The target is the Restriction endonuclease type IV Mrr domain-containing protein from unclassified Acidobacteriota.

Target sequence: MRPVREQLEHDRVIRLLQIRLKRRHDVVINIGDSQTVPVRIGPVQIFPDLVLTSSDRGHKLMGTVEVETAESVNHLEAMAQWAHLGRARAPFHLYVPAGSVDIARRLAAENGVNVAEIWSFHTIGDQTRFTLVHRAPVPEPRRAAAARRAAEPKTARAAAARRTKPAARKTIARPARAAAKKSAPRTQKGK

Starting binder: NSEEIIKLFEKTMMILFKSYSEFEEMLKKAGGEEKKEIEEILKEIHEMEQNVRKRYKEFKRRLSQ

Co-folded model of the target and the binder:
Amino acid sequence: MRPVREQLEHDRVIRLLQIRLKRRHDVVINIGDSQTVPVRIGPVQIFPDLVLTSSDRGHKLMGTVEVETAESVNHLEAMAQWAHLGRARAPFHLYVPAGSVDIARRLAAENGVNVAEIWSFHTIGDQTRFTLVHRAPVPEPRRAAAARRAAEPKTARAAAARRTKPAARKTIARPARAAAKKSAPRTQKGK
Amino acid sequence: NSEEIIKLFEKTMMILFKSYSEFEEMLKKAGGEEKKEIEEILKEIHEMEQNVRKRYKEFKRRLSQ
Repeated sequence: MRPVREQLEHDRVIRLLQIRLKRRHDVVINIGDSQTVPVRIGPVQIFPDLVLTSSDRGHKLMGTVEVETAESVNHLEAMAQWAHLGRARAPFHLYVPAGSVDIARRLAAENGVNVAEIWSFHTIGDQTRFTLVHRAPVPEPRRAAAARRAAEPKTARAAAARRTKPAARKTIARPARAAAKKSAPRTQKGK
Repeated sequence: NSEEIIKLFEKTMMILFKSYSEFEEMLKKAGGEEKKEIEEILKEIHEMEQNVRKRYKEFKRRLSQ
């Protein structure tokens, strides 16, 4: 069956990466229903497919990794998973099938995902090859980033401040909640 | 039809994504009790995102049957 086959390939790639990445890090995986190690990103927790921690002192978060299938390279994964992982202080690494690279790049850019590296993978016979296809530019120093924010037009900041008022929060939370109920189509069996 | 349903999932997630981003910006400027309240709202939005994501995966699975 197609979904089971993709899940098995997904899990196989995670285990291959675990072996590959253990040379430089402690690596923990979250396969299947085993959500063992979360990563905290502000007030929320995400369970990446792989969590990389430092080997020398233990426990410092060094990076996160997501492995996708062709089917899971979509807008929902970009918005609900990748964007959050890109907000973590540790670098976010994305692994996608070779045929999905262009789509993955587009989704990350469109959704403002701070992805450190994008890797492609493909399997020929029993061998899987990983190719680096995108690396993010070196982050700006904090002083340069602050200077860029100060140069932004004040009207854009005023508009953003108006939208973030607590009263707007009530309105936004209610439509989003109602839209989630209505727009999350049920599988014709549920209410 | 399935294409319309997929677009509804994407629109729903977009609304949640934008709401999360707006409250996240508010959190950067908040303190005290307001900060805690905003953190709880972010947790709620995140739960909704994960629920939509789960329902989408189930929908796609049924399409492949």

All structures and binding outcomes below are computed, not measured, and could be wrong.

## Candidate 1: E58D/R62D

Both replacements fall late in the binder's helix 2, and the parent is the starting design. Glu58 has no steady contact with the target. Arg62 hydrogen-bonds through its side chain to the backbone of the target's Thr187. E58D shortens an acid; R62D swaps a long base for a short acid.

The model ranks this candidate level with the parent, which stays in place. Asp58 is as idle as Glu58 was, and Asp62 touches nothing steadily. The Thr187 hydrogen bond is gone at no visible cost, so it probably contributes little.

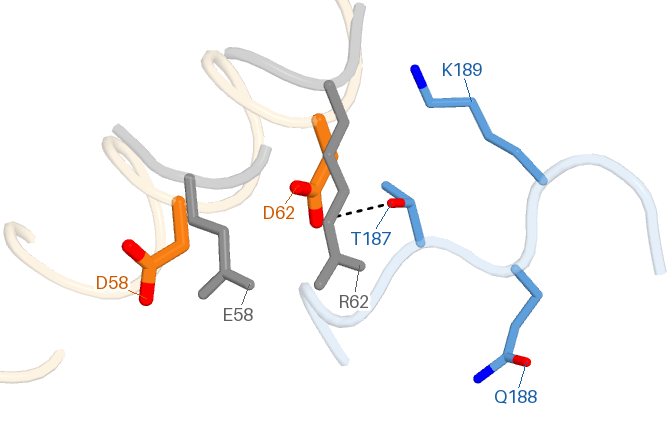
Close-up of R62D and E58D, with the old side chains gray, the new ones orange and the target's Thr187, Gln188 and Lys189 blue. Only one of the repeated predictions is pictured each time, with dashes for its possible hydrogen bonds; the description keeps to bonds found in a majority of the models.

## Candidate 2: L8E

Leu8 sits in helix 1 of the binder, where it packs against the target's Pro185. The single replacement L8E puts a negative charge in place of a greasy side chain.

The candidate is a far poorer predicted binder, and the parent is kept. Glu8 now forms a salt bridge with the target's Arg5, but the binder as a whole sits differently on the target. A charged side chain is a poor substitute for leucine against proline, which may be why the original placement is lost; the new salt bridge does not make up for it.

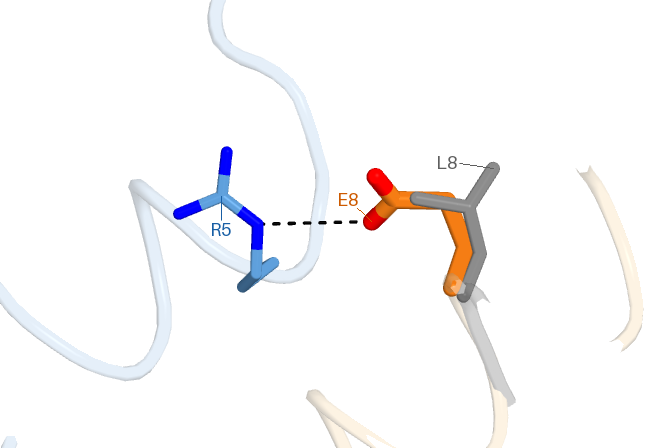
Close-up of L8E, with the old binder laid onto the new pose and the target's Arg5 drawn.

## Candidate 3: F17Y/F59D

Phe17, in helix 1, packs on the target's Met79, Ala83 and Asn111. Phe59, in helix 2, only grazes the target's Thr187. F17Y adds a hydroxyl to the ring; F59D trades an aromatic for an acid.

By the model, this pair is far less likely to bind, so the parent stands. Tyr17 still packs on Met79 and Ala83 and gains a hydrogen bond to the backbone of Asn111, while Asp59 has no steady contact. On paper the interface looks nearly intact, so the contacts don't explain the size of the drop. Nor can it be assigned to either replacement, since they came together.

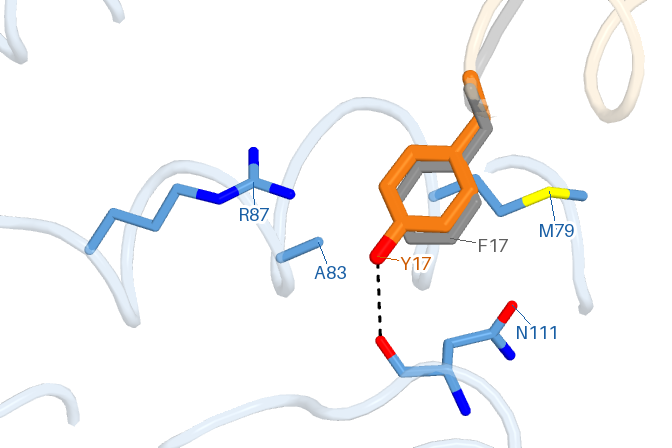
Close-up of F17Y, with the target's Met79, Ala83, Arg87 and Asn111 drawn.

## Candidate 4: E49Q

Glu49 lies in helix 2 and hydrogen-bonds to the side chain of the target's His84. E49Q keeps almost the same size and shape but removes the negative charge.

This is a better predicted binder than the parent, and it becomes the new parent. Gln49 keeps the hydrogen bond to His84 and also packs on the target's Ala80. Neighbouring Gln50 loses its hydrogen bond to the target's Gln81. Since this is the only replacement, the gain belongs to it; a neutral side chain probably sits more comfortably beside Ala80 than a charged one.

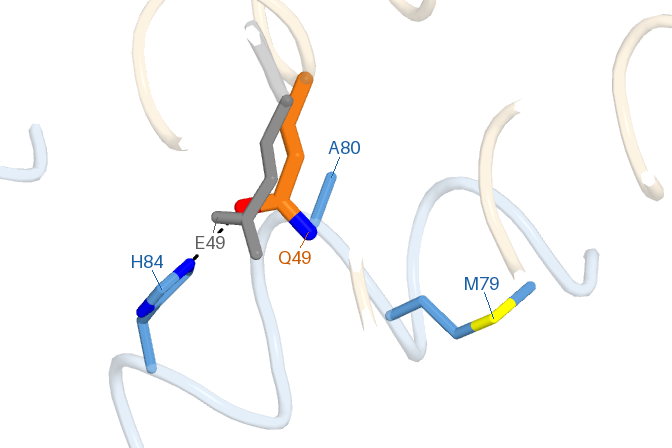
Close-up of E49Q, with the target's Met79, Ala80 and His84 drawn.

## Candidate 5: L8T/M14V

Both positions are in helix 1. In the current parent, Leu8 packs on the target's Ser183 and Pro185, and Met14 packs on Met79. L8T brings in a smaller, more polar side chain, and M14V a shorter hydrophobic one.

The result is a poorer predicted binder, and the parent is retained. Thr8 makes no steady contact, whereas Val14 still reaches Met79. The binder shifts, and two helix 1 neighbours lose contacts: Thr12 its hydrogen bond to the backbone of Ser183, and Leu16 its packing on Ala180. Lost hydrophobic surface is a likely cause, though the two replacements can't be separated.

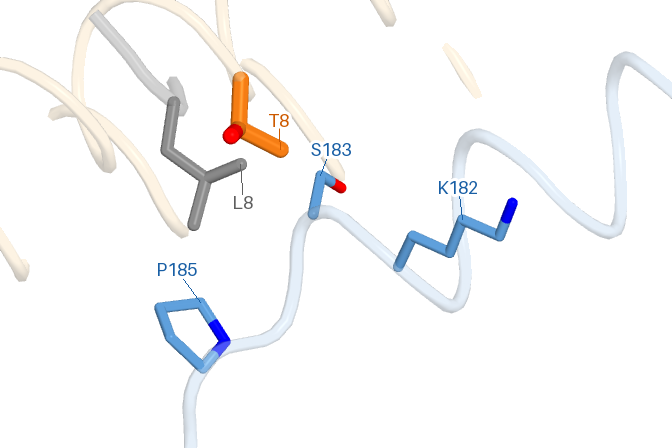
Close-up of L8T, with the target's Lys182, Ser183 and Pro185 drawn.

## Candidate 6: K43T/H46L

These helix 2 positions face the target's strand and the loop before it. Lys43 packs on Pro43 of the target. His46 packs on Val44 and Ile46 and hydrogen-bonds to the backbone of Gln45. K43T shortens the first side chain; H46L makes the second purely hydrophobic.

The model sees no real difference from the parent, which is not replaced. Thr43 makes only marginal contact with Pro43 and Val44. Leu46 gives up the hydrogen bond but packs on Val44, Ile46 and His84. Elsewhere, Leu8 and Phe9 no longer pack on Pro185, and Thr12 loses its hydrogen bond to Ser183. Gains and losses may roughly cancel.

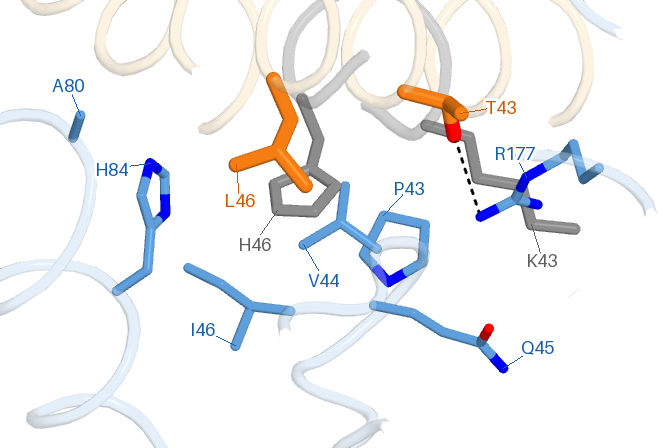
Close-up of H46L and K43T, with the target's Pro43, Val44, Gln45, Ile46, Ala80, His84 and Arg177 drawn.

## Candidate 7: F17L/L42F

Phe17 of helix 1 packs on the target's Met79, Ala83 and Asn111; Leu42 of helix 2 packs on Pro43. F17L removes an aromatic ring, and L42F adds one.

This candidate is much less likely to bind, by the model, and the parent carries on. The prediction does not settle on a reliable placement of the binder, so no new contacts can be read for either residue. Leucine may fill the space left by Phe17 incompletely, but L42F could equally be to blame.

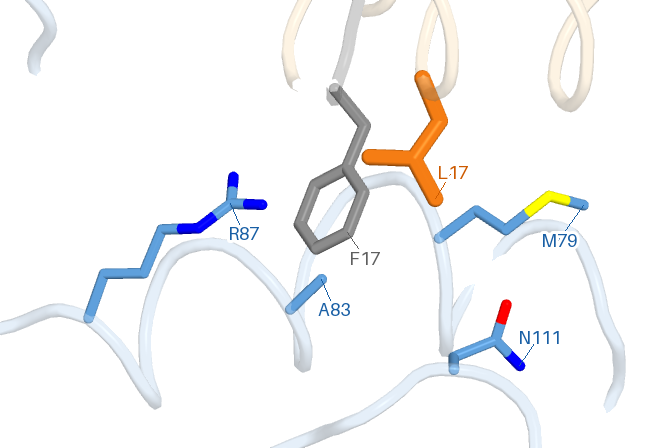
Close-up of F17L, with the target's Met79, Ala83, Arg87 and Asn111 drawn.

## Candidate 8: K43R/Y56F

Both replacements are in helix 2. Lys43 packs on the target's Pro43, and Tyr56 packs on Leu76. K43R keeps the positive charge on a different, larger head group, and Y56F removes a hydroxyl from the ring.

The pair gives a better predicted binder and takes over as the parent. Arg43 still packs on Pro43 and Phe56 on Leu76; the only listed change is the loss of Thr12's hydrogen bond to Ser183. The contacts therefore don't account for the gain, and it can't be credited to one replacement.

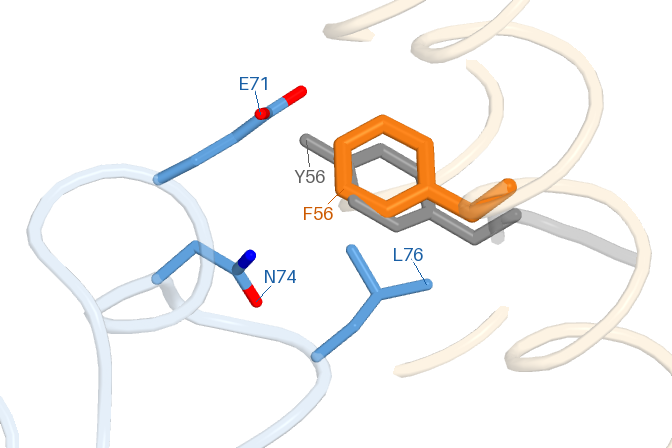
Close-up of Y56F, with the target's Glu71, Asn74 and Leu76 drawn.

## Candidate 9: I15V/R53F

Ile15, in helix 1, packs on the target's Ala179. Arg53, in helix 2, packs on Glu77 and Gln81, with a salt bridge to Glu77 and a hydrogen bond to Gln81. I15V trims a hydrophobic side chain; R53F replaces a charged one with an aromatic ring.

It is a poorer predicted binder, and the parent remains. Val15 has no steady contact. Phe53 packs more widely, on Leu76, Glu77, Ala80 and Gln81, but has no charge to pair with Glu77. The binder shifts as well: Lys57 loses its own salt bridge with Glu77, Gln49 its packing on Ala80, while His46 gains a hydrogen bond to His84. Lost charge pairing is a plausible reason, with I15V a possible contributor.

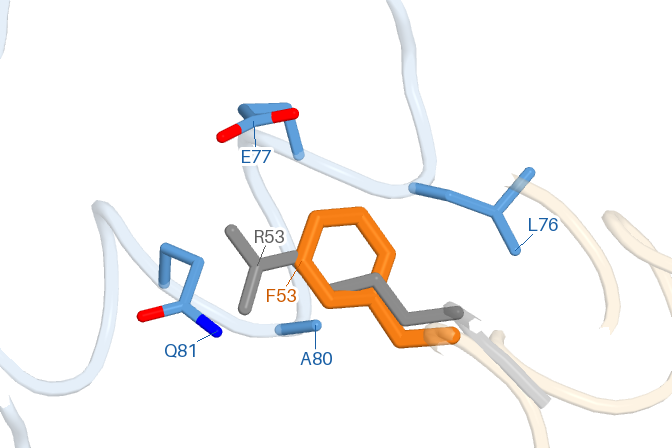
Close-up of R53F, with the target's Leu76, Glu77, Ala80 and Gln81 drawn.

## Candidate 10: E25R/M48L

Glu25 in helix 1 has no steady contact with the target. Met48 in helix 2 packs on Ala180. E25R reverses a charge, and M48L exchanges one hydrophobic side chain for another.

Predicted binding is essentially unchanged, and the parent keeps its place. Arg25 is as uninvolved as Glu25. Leu48 loses the Ala180 contact, and in a slightly moved binder Ile15 lets go of Ala179. These contacts with the target's Ala179 and Ala180 are probably minor ones.

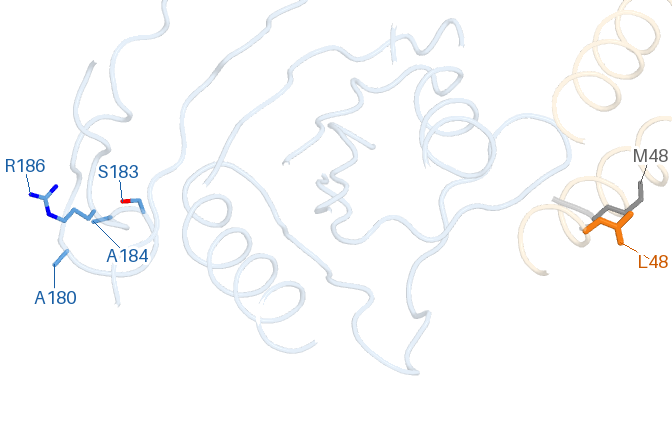
Close-up of M48L, with the target's Ala180, Ser183, Ala184 and Arg186 drawn.

## Candidate 11: L42F/K60R

Both positions belong to helix 2. Leu42 packs on the target's Pro43. Lys60 packs on Glu71, forms a salt bridge with it and hydrogen-bonds to its backbone. L42F enlarges the hydrophobic side chain, and K60R exchanges one base for another.

By the model, the candidate is less likely to bind, and the parent is unchanged. Phe42 packs on Pro43 and Val44, and Arg43 gains a hydrogen bond to Pro43's backbone. At the other end, Arg60 only skims Glu71 and Asn74. The binder shifts, and Tyr20 loses Val44 while Ile15 loses Ala179. The weakened hold on Glu71 may matter, despite the preserved charge, but the bulkier Phe42 may too.

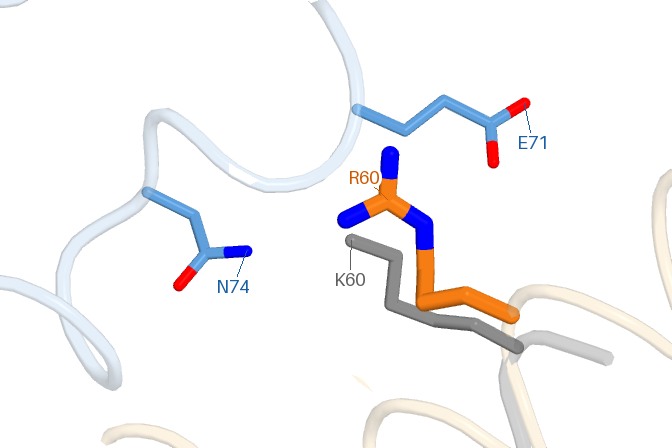
Close-up of K60R, with the target's Glu71 and Asn74 drawn.

## Candidate 12: E44P/R53Q

Glu44 in helix 2 has no steady contact with the target. Arg53, further along the same helix, packs on Glu77 and Gln81, with a salt bridge to the first and a hydrogen bond to the second. E44P introduces a proline, and R53Q a neutral polar side chain.

The candidate is a far poorer predicted binder; the parent is not displaced. Gln53 hydrogen-bonds to both Glu77 and Gln81 but has no charge for a salt bridge. Lys57 also loses its salt bridge with Glu77, and Arg43 its packing on Pro43. Proline tends to disrupt helices, so E44P may be a large part of the trouble even without touching the target.

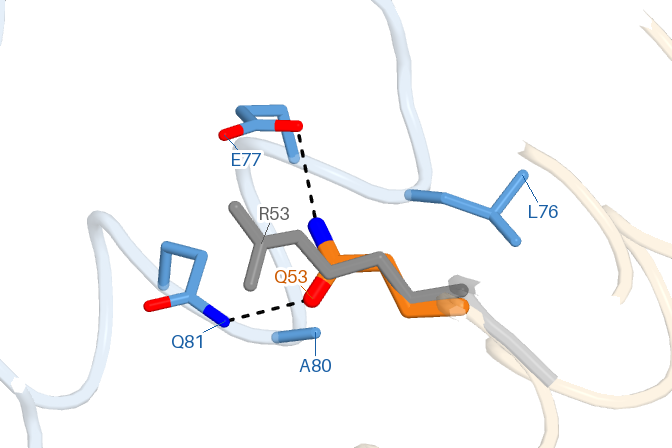
Close-up of R53Q, with the target's Leu76, Glu77, Ala80 and Gln81 drawn.

## Candidate 13: E10R/M13D

These two helix 1 residues face a helix of the target. Glu10 packs on His75, and Met13 on Leu76, Met79 and Ala80. E10R reverses a charge, and M13D puts a short acid in place of a long hydrophobic side chain.

Predicted binding falls steeply, and the parent holds. Arg10 has only a faint contact with His75, and Asp13 still lies against Leu76 and Met79 but not Ala80. Phe9 loses Leu76, although His46 gains a hydrogen bond to His84 and Arg53 packs on Ala80. An acid among hydrophobic side chains is a likely problem, with E10R's share unknown.

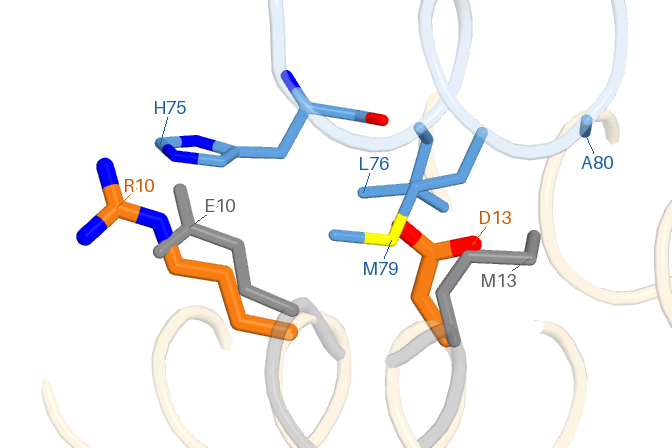
Close-up of M13D and E10R, with the target's His75, Leu76, Met79 and Ala80 drawn.

## Candidate 14: M14F/H46F

Met14, in helix 1, packs on the target's Met79. His46, in helix 2, packs on Val44 and Ile46 and hydrogen-bonds to the backbone of Gln45. Both replacements bring in phenylalanine.

This is a better predicted binder, and it becomes the parent. Phe14 stays on Met79. Phe46 gives up the hydrogen bond but packs on Val44, Ile46 and His84. The binder shifts a little: Arg43 gains a hydrogen bond to the backbone of Pro43, and Ile15 loses Ala179. Added aromatic surface against hydrophobic neighbours probably helps, though the gain is shared between the two.

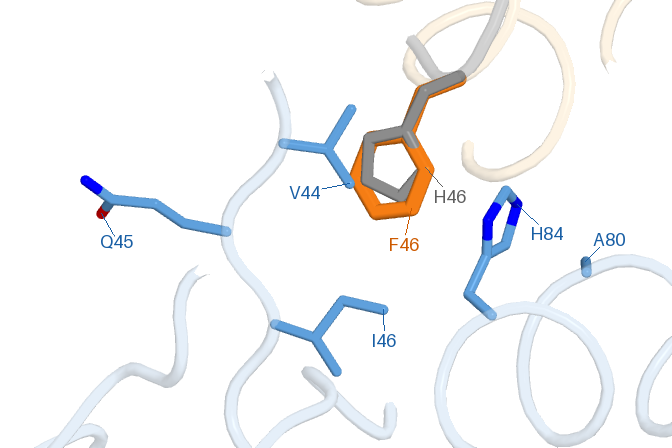
Close-up of H46F, with the target's Val44, Gln45, Ile46, Ala80 and His84 drawn.

## Candidate 15: M13K/R53T

Met13 packs on the target's Leu76, Met79 and Ala80. Arg53 packs on Glu77 and Gln81, pairs with Glu77 in a salt bridge and hydrogen-bonds to the backbone of Gln188. M13K introduces a positive charge in helix 1; R53T removes one from helix 2.

The model makes this a far poorer binder, and the parent survives. It finds no trustworthy placement, so the new side chains have no contacts to interpret. Charge in a hydrophobic patch and the loss of Arg53's pairing could both contribute.

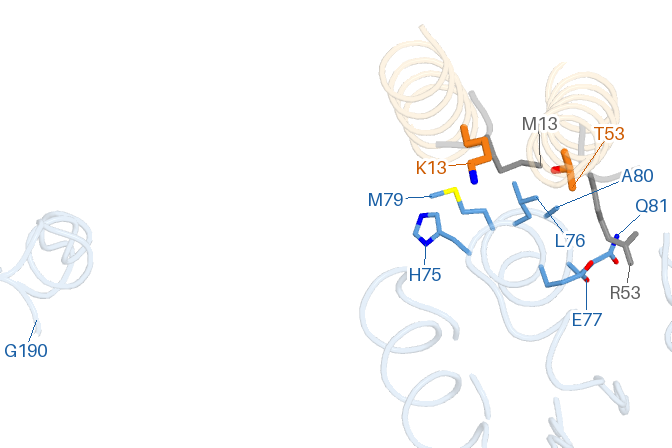
Close-up of R53T and M13K, with the target's His75, Leu76, Glu77, Met79, Ala80, Gln81 and Gly190 drawn.

## Candidate 16: F9I/R61Y

Phe9, in helix 1, packs on the target's Leu76. Arg61, near the end of helix 2, packs on Met1. F9I exchanges an aromatic for a branched hydrophobic side chain, and R61Y a base for an aromatic.

The outcome is a tie, and the parent is carried on. Ile9 still packs on Leu76, and Tyr61 spreads over Met1, Arg2 and Pro3. Glu10 gains packing on Leu76 and Gln49 a hydrogen bond to the backbone of Met79, while Arg43 loses its hydrogen bond to Pro43. The extra contacts bring no predicted benefit; position 9 may simply need to be hydrophobic.

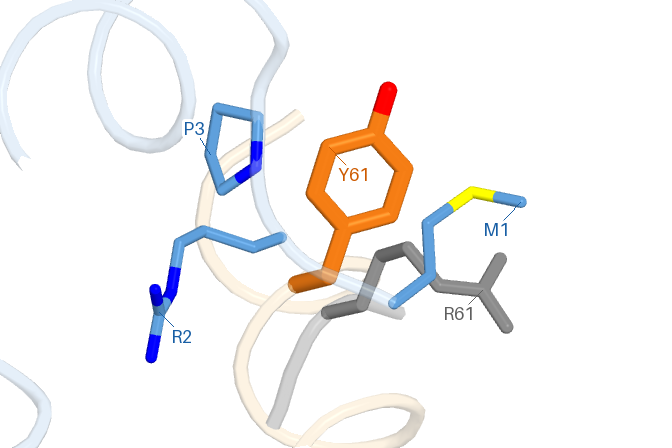
Close-up of R61Y, with the target's Met1, Arg2 and Pro3 drawn.

## Candidate 17: F56Y

Phe56, in helix 2, packs on the target's Leu76. F56Y restores the hydroxyl that the starting design carried here.

The candidate and the parent are predicted to bind about equally well, so the parent is kept. Tyr56 packs on Leu76 just as Phe56 does. Gln49 gains a hydrogen bond to the backbone of Met79, and Lys60 exchanges its hydrogen bond to Glu71's backbone for a salt bridge with Glu71. The ring seems to matter more here than its hydroxyl.

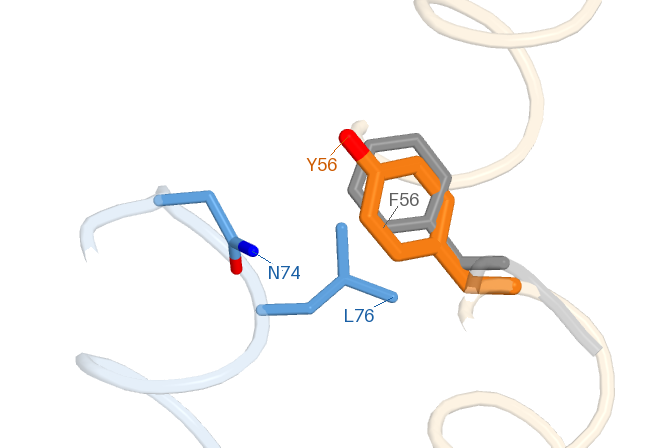
Close-up of F56Y, with the target's Asn74 and Leu76 drawn.

## The overall best

The best design is the parent set by M14F/H46F, which also carries E49Q and K43R/Y56F. It is a far better predicted binder than the starting design.

Final binder: NSEEIIKLFEKTMFILFKSYSEFEEMLKKAGGEEKKEIEEILREIFEMQQNVRKRFKEFKRRLSQ

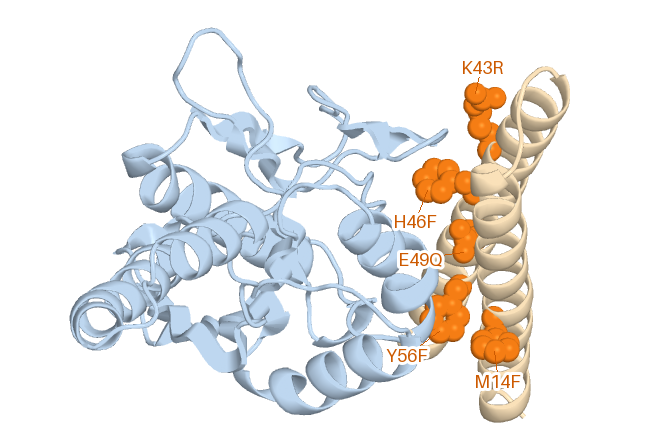
The whole final complex, with the target pale blue, the binder pale orange and the side chains that differ from the start shown as orange spheres.

## What this target wants from a binder

The predictions favor a hydrophobic face on helix 1, set against the target's Leu76, Met79, Ala80 and Ala83. Phe9, Met13, Phe14 and Phe17 supply it. Position 9 seems to tolerate isoleucine. Position 13 should stay hydrophobic: both charged versions fare far worse, though each came with a second replacement. Phe17 is best left alone, since tyrosine and leucine both appear in much poorer candidates, again in company. Leu8 deserves the same care, because L8E fails by itself in the model.

On helix 2, position 46 favors a hydrophobic side chain against Val44, Ile46 and His84. Leucine there, paired with K43T, is neutral; phenylalanine, paired with M14F, accompanies a gain. Position 56 suits an aromatic ring on Leu76, with or without a hydroxyl. The clearest single lesson is at position 49, where neutral glutamine is preferred to glutamate beside Ala80 and His84.

Charge helps where it has a partner. Arg53 faces Glu77 and Gln81, and phenylalanine, glutamine and threonine all appear in poorer candidates, never alone. Lys60 near Glu71 and Glu24 with Arg87 follow the same pattern, though Glu24 is never tested. Arg43 suits the edge at Pro43, with Leu42 beside it; both candidates carrying L42F do worse, each with another change.

What to avoid, then, is charge in the hydrophobic face, loss of Arg53's positive charge and, probably, proline within helix 2. Positions 25, 58 and 62 look permissive and offer little to gain.